The target is peptide deformylase.

Target sequence: MSCILAVAQRGEAILNLNAAEVASSELNSPWLKQLAEAMHSTMLQKNGVGIAAPQVYVSKRLIIVASRPNPRYPDAPEMDAVVMVNPEILESSATTVLGEEGCLSVPDERGQVARAESIKLRYLTVAGEVVETLFSGFPARIVQHEIDHLNGVLFIQRL

Starting minibinder sequence: DLRKEIQEKFGLSDEEFDELFEEYEKEYFGPELKEAEENLSEEEMEKFHKNQLTLLKLDLEAENR

The predicted pose of the binder on its target:
């Protein structure tokens, strides 16, 4: 309940920064665990399917991807929430797909954005474990959307 | 008032709180805080500080302090 963070809105400078990597010394730290938990709670309270740390005024490369059906995305496929530290897209499919996106930082707009249909992704868990995996479809769209936030890009810039 | 809530829960004087918060900011929000402060309106800064306080509270609760 008390772990809901304020979400930065379109036009605020924090959303335009290139977010800093999470340092190895911060992995598995109480701070990183609490930040991820607060981001997740904030995302859930606002019916999001993903969130990036810059959106809560923390310019660090940390995202959560958590596709699930909710009032904003009733047809979203369900997955376990994944907290991704220092995520990096290693490969993207040549095939792209148009799909509707919205953003907690742009509450009054939704739009069609072309994203790679599938991606190969590398990231660290909060505990520092390296994960390399493939994403496709809506989860891949979320990952690409959230990584854009880390690079200072809002979805409205890709319409 | 989230500051007062934290102070009461953890038994912190104003001075103790100010020192703790300053150390917390330097450790976790250094470059980001400086850039945010230079570019944020008063309203935006309030949201920024509220998030910092919320995260500090969660960190202190995790330490069982």
């Amino acid at each position: 309940m008390s772990c809901i963070l304020a979400v930065a809105q379109r036009g605020e400078a924090i959303l335009n920064l290139n977010a800093a990597e999470v340092a190895s010394s911060e992995l598995n730290s109480p701070w990183l665990k609490q930040l991820a938990e607060a981001m997740h709670s904030t995302m859930l309270q606002k019916n999001g399917v993903g969130i990036a740390a810059p959106q809560v005024y923390v310019s660090k490369r940390l995202i959560i991807v958590a596709s699930r059906p909710n009032p904003r995305y009733p047809d979203a496929p369900e997955m376990d929430a994944v907290v991704m530290v220092n995520p990096e897209i290693l490969e993207s499919s040549a095939t792209t797909v148009l799909g509707e996106e919205g953003c907690l930082s742009v509450p009054d707009e939704r739009g069609q954005v072309a994203r790679a249909e599938s991606i190969k992704l590398r990231y660290l868990t909060v505990a520092g474990e390296v994960v390399e995996t493939l994403f496709s479809g809506f989860p891949a769209r979320i990952v690409q959307h959230e990584i854009d936030h880390l690079n200072g890009v809002l979805f409205i810039q890709r319409l | 008032d989230l500051r007062k809530e934290i102070q009461e829960k953890f038994g912190l004087s104003d001075e103790e709180f100010d020192e703790l918060f300053e150390e917390y900011e330097k450790e976790y929000f250094g470059p980001e805080l400086k850039e945010a402060e230079e570019n944020l309106s008063e309203e935006e800064m309030e949201k920024f500080h509220k998030n910092q306080l919320t995260l500090l509270k969660l960190d202190l609760e995790a330490e069982n302090r």

All structures and changes in binding described here are computed predictions, and none has been measured.

## Mutant 1

The binder takes tryptophan in place of Tyr28, tyrosine in place of Leu40 and isoleucine in place of Phe48, and predicted binding is about unchanged. Trp28 keeps the contact with target Trp31 and adds target Glu26. Tyr40 reaches target Ala13 and Ile14, while Ile48 meets target Tyr57 as the phenylalanine does. Gains and losses may cancel. The starting design remains the parent.

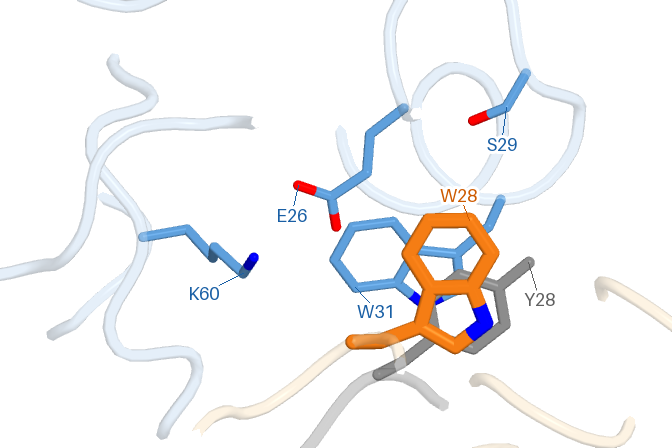
Tryptophan in place of Tyr28, with the old side chain gray, the new one orange, and target Glu26, Ser29, Trp31 and Lys60 blue. The close-ups each come from a single predicted structure, whose polar contacts are dashed; the discussion ignores those that don't recur across predictions.

## Mutant 2

With tyrosine in place of Leu40 as the only edit, the mutant ranks higher. Leucine in this binder loop has no steady target contact, whereas the larger aromatic side chain rests against target Ala13 and Tyr57, a likely source of the gain. Binder Lys50 also picks up a hydrogen bond to the backbone of target Ile4. This mutant becomes the parent.

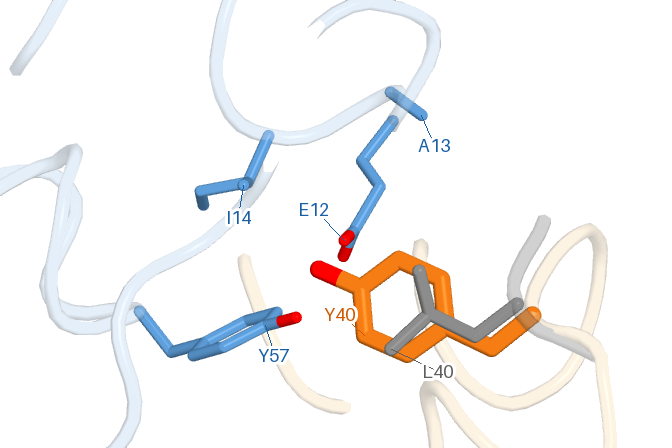
Tyrosine in place of Leu40, near target Glu12, Ala13, Ile14 and Tyr57.

## Mutant 3

Methionine in place of Glu32, in the binder's second helix, has a roughly neutral predicted effect. Both side chains lie against target Val58 and Ser59, but methionine gives up glutamate's hydrogen bond to the Ser59 backbone. Nonpolar packing may make up for that bond. The edit is not kept.

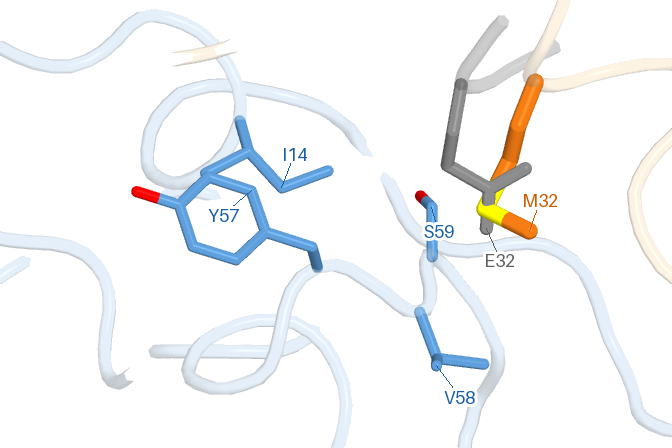
Methionine in place of Glu32, beside target Val58 and Ser59.

## Mutant 4

Lysine in place of Glu32 is expected to hurt. The hydrogen bond to target Ser59 and the packing against target Val58 disappear, and lysine only grazes target Leu17 and Ser59. Since methionine loses the same bond at no evident cost, the lost packing or the positive charge is the likelier cause. The parent keeps Glu32.

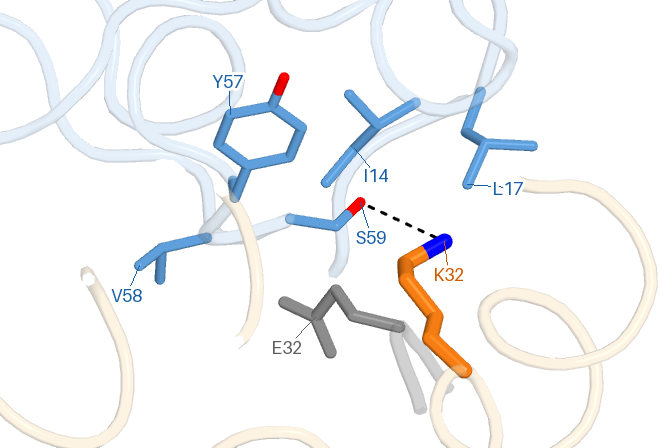
Lysine in place of Glu32, with target Leu17, Val58 and Ser59.

## Mutant 5

The binder's third helix receives isoleucine in place of Lys47, phenylalanine in place of Leu55 and isoleucine in place of Leu58. Predicted binding is far weaker, and no reliable bound arrangement emerges. In the parent, Lys47 forms a salt bridge with target Glu12 and a hydrogen bond with target Tyr57. Leu55 sits against target Leu5 and Leu35, and Leu58 against target Cys3 and Gln34. Lost polar bonds or poorly fitting nonpolar shapes could be responsible, but the effects cannot be separated. All three edits are dropped.

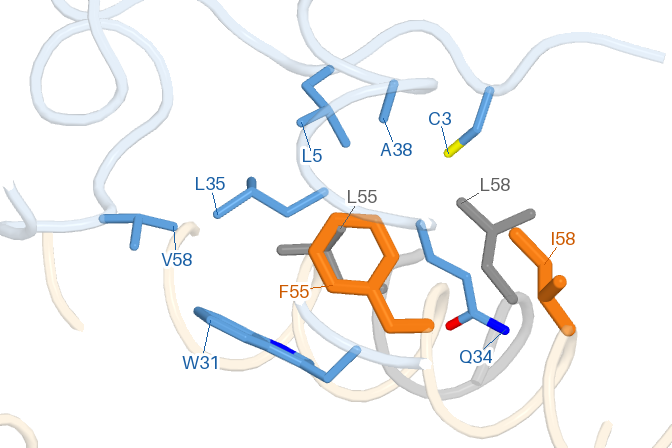
Phenylalanine in place of Leu55 and isoleucine in place of Leu58, with target Cys3, Leu5, Gln34 and Leu35.

## Mutant 6

Tyrosine in place of Glu44, in the third helix, ranks lower than the parent. Glutamate lies against target Glu12 despite their like charges. Tyrosine removes that pairing and touches both target Glu12 and Tyr57, but binder Tyr40 loses its own contact with Tyr57. The two binder rings may compete for one target surface. Glu44 stays.

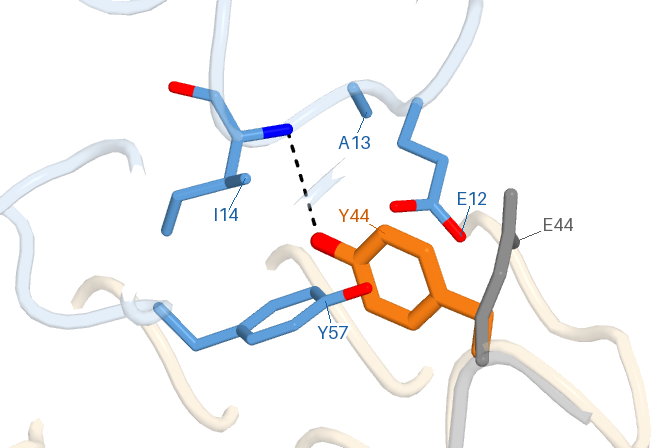
Tyrosine in place of Glu44, near target Glu12 and Tyr57.

## Mutant 7

With leucine in place of Lys47, tyrosine in place of Asn51 and isoleucine in place of Leu55, the predicted effect is strongly negative. The binder cannot be placed on the target with confidence, so its new contacts are unknown. The parent's Asn51 hydrogen bonds to the backbone of target Ala6 and Val56. A bulky ring probably cannot reproduce that geometry, and leucine cannot supply the salt bridge of Lys47, though no single edit can be blamed. The parent is retained.

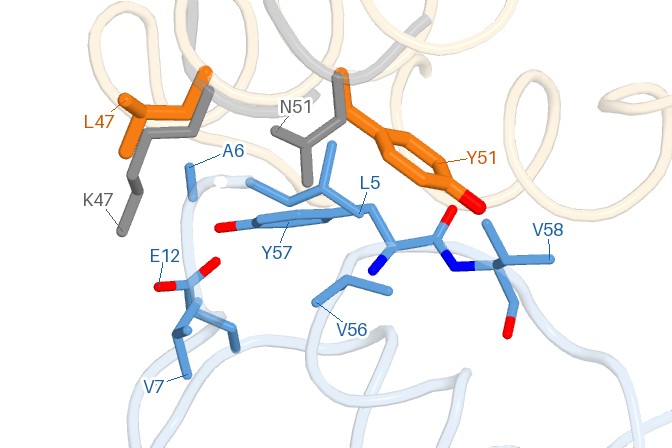
Tyrosine in place of Asn51 and leucine in place of Lys47, overlaid on the parent's pose beside target Ala6, Glu12, Val56 and Tyr57.

## Mutant 8

The second helix takes glutamine in place of Glu25, histidine in place of Tyr28 and methionine in place of Glu32, and predicted binding is stronger. Position 25 has no steady target contact before or after, and His28 preserves the packing against target Trp31. Met32 loses the backbone hydrogen bond but adds target Lys60 to its contacts with Val58 and Ser59. Elsewhere, binder Ala62 leaves target Gln34. Methionine alone is neutral in mutant 3, so the credit goes to the combination, which becomes the parent.

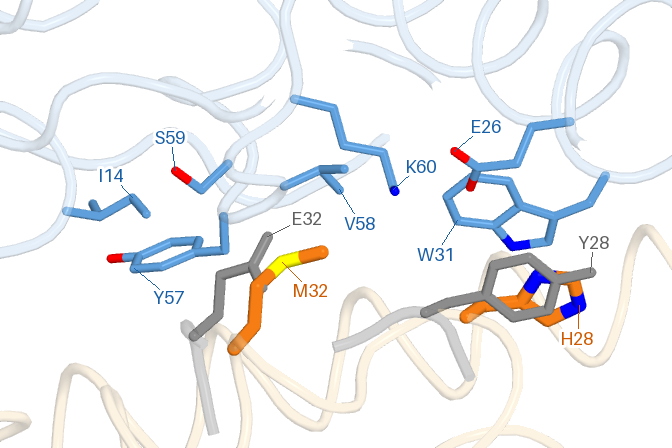
Methionine in place of Glu32 and histidine in place of Tyr28, with target Trp31, Val58, Ser59 and Lys60.

## Mutant 9

Alanine in place of Lys47 gives weaker predicted binding. Alanine still touches target Tyr57, but loses the hydrogen bond to it, the salt bridge with target Glu12 and the packing against target Ala6. This suggests that lysine's long chain and charged tip suit the site. The parent keeps Lys47.

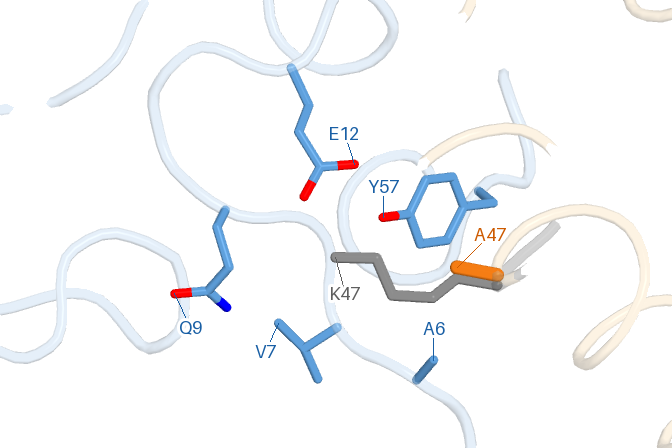
Alanine in place of Lys47, near target Ala6, Glu12 and Tyr57.

## Mutant 10

For glutamine in place of Tyr40, the predicted effect is negative. The binder loop trades packing against target Ala13 and Tyr57 for a hydrogen bond to target Glu12. A flexible amide, which bonds readily with water too, seems a poor substitute for a broad ring here. The edit is discarded.

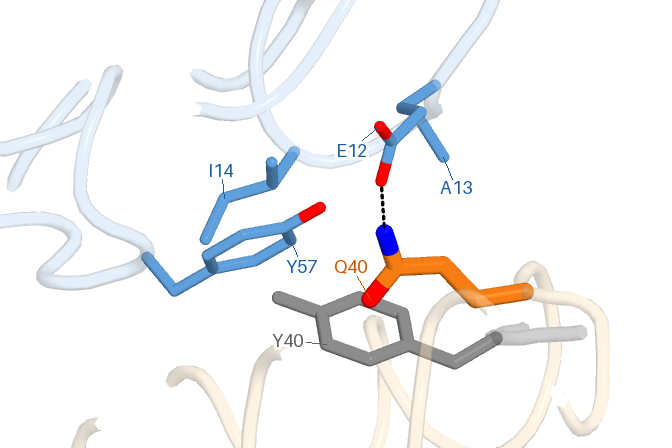
Glutamine in place of Tyr40, with target Glu12, Ala13 and Tyr57.

## Mutant 11

Alanine in place of Asn51 ranks lower. Asparagine nestles against target Leu5 and Ala6 and bonds to the backbone of Ala6 and Val56, while alanine only meets target Tyr57. Binder Lys47 also loses its contact with target Ala6 and its hydrogen bond to Tyr57, suggesting that Asn51 helps seat the helix. New contacts from binder Tyr40 to target Ile14 and from binder Glu44 to the target Ala13 backbone apparently do not compensate. Asn51 stays.

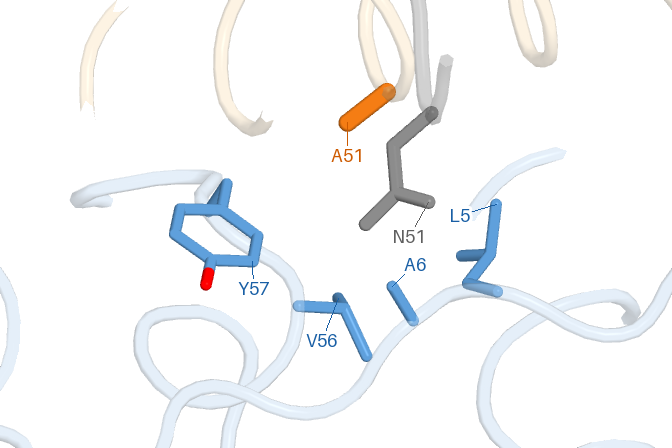
Alanine in place of Asn51, beside target Leu5, Ala6, Val56 and Tyr57.

## Mutant 12

Together, leucine in place of Tyr40, isoleucine in place of Phe48 and valine in place of Thr54 are expected to hurt. Leu40 keeps target Ala13 but misses target Tyr57. Ile48 still meets that tyrosine, and Val54 retains target Cys3 and Leu5. Binder Glu44 gains a bond to the target Ala13 backbone, but binder Glu35 leaves target Leu17, and binder Lys47 loses its packing with target Ala6 and its bond to Tyr57. The cost cannot be assigned to one edit, and none is kept.

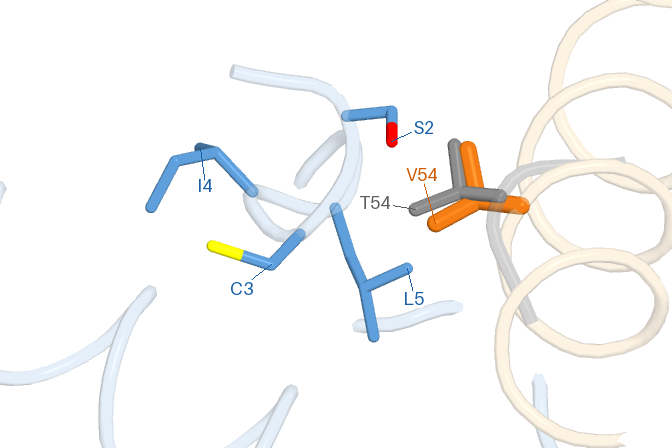
Valine in place of Thr54, near target Cys3, Ile4 and Leu5.

## Mutant 13

With leucine in place of Tyr40 alone, predicted binding is weaker. Leucine touches target Ala13 and Ile14 but not Tyr57. Glutamine also misses target Tyr57 and ranks lower, which supports the inference that reaching this ring matters. The parent keeps Tyr40.

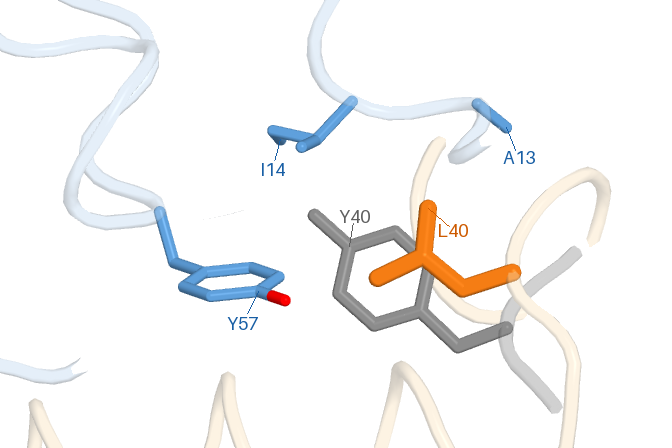
Leucine in place of Tyr40, with target Ala13, Ile14 and Tyr57.

## Mutant 14

Phenylalanine in place of Lys50, in the third helix, ranks about level with the parent. The hydrogen bond to the target Ile4 backbone gives way to glancing contact with target Ile4 and Ala6, and binder Tyr40 loses target Ala13. The lysine's bond therefore appears dispensable, but the ring brings no clear benefit and is not kept.

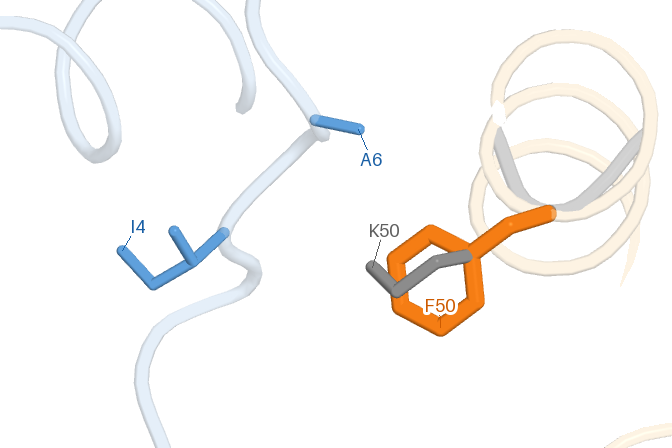
Phenylalanine in place of Lys50, beside target Ile4 and Ala6.

## Mutant 15

Lysine in place of Leu20, tyrosine in place of His28 and glutamine in place of Leu53 leave predicted binding much the same. Binder positions 20 and 53 have no lasting target contact in either form, and either ring at position 28 lies against target Trp31. Binder Tyr40 adds target Ile14 and binder Glu44 bonds to the target Ala13 backbone, without evident gain. The parent stands.

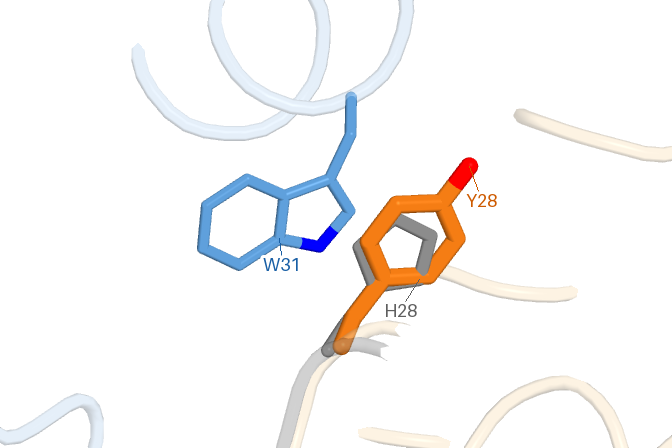
Tyrosine in place of His28, next to target Trp31.

## Mutant 16

Lysine in place of Glu63, near the end of the third helix, is expected to help. Neither side chain makes steady contact with the target. Elsewhere, binder Phe29 loses target Trp31 and binder Leu55 loses target Leu5, so the contacts do not explain the gain. A longer-range effect of reversing the charge is possible. The edit is kept.

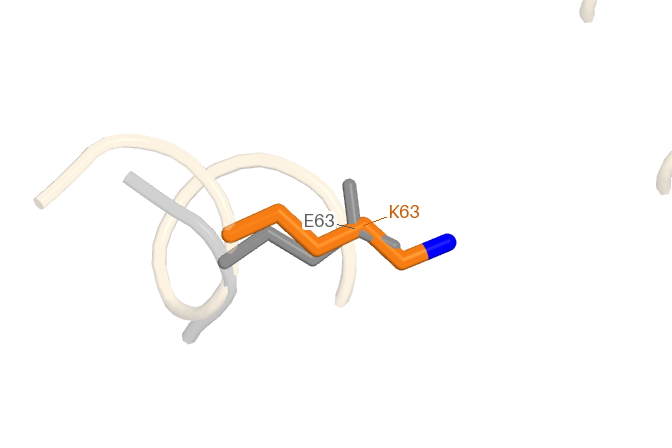
Lysine in place of Glu63, with no target residue close enough to draw.

## The final design

Mutant 16 is the best overall, ranking far higher than the start with a confidently predicted interface. It carries glutamine in place of Glu25, histidine in place of Tyr28, methionine in place of Glu32, tyrosine in place of Leu40 and lysine in place of Glu63.

Final sequence: DLRKEIQEKFGLSDEEFDELFEEYQKEHFGPMLKEAEENYSEEEMEKFHKNQLTLLKLDLEAKNR

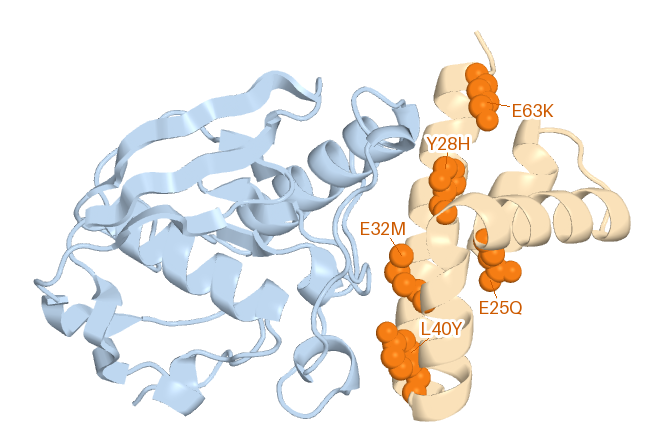
The final complex, with the target pale blue, the binder pale orange and side chains that differ from the start as orange spheres.

## What the predictions favor

The predictions favor a binder that surrounds target Tyr57 and bonds to the nearby loop backbone. Single edits support three binder positions most clearly. Position 40 favors tyrosine, which reaches target Tyr57, over leucine or glutamine. Position 47 favors a long, positive lysine linking target Glu12 and Tyr57. Position 51 favors asparagine, whose compact amide bonds to the backbone of target Ala6 and Val56.

Around this core, binder position 28 accepts several aromatic rings against target Trp31, though each is tested alongside other edits. Position 32 accepts glutamate or methionine against target Val58 and Ser59. Binder Leu55 and Leu58 cover target Leu35, Cys3 and Gln34 and are prudent to retain, although their individual roles are untested. Binder Gln25, His28 and Met32 are favored as a group, and Lys63 is favored without a direct contact.

The predictions argue against lysine at binder position 32, tyrosine at 44, alanine at 47 or 51, and replacing the third helix's polar anchors while also reshaping its leucines. Added contacts alone are a poor guide, especially when they come at the expense of those made by binder Tyr40, Lys47 and Asn51.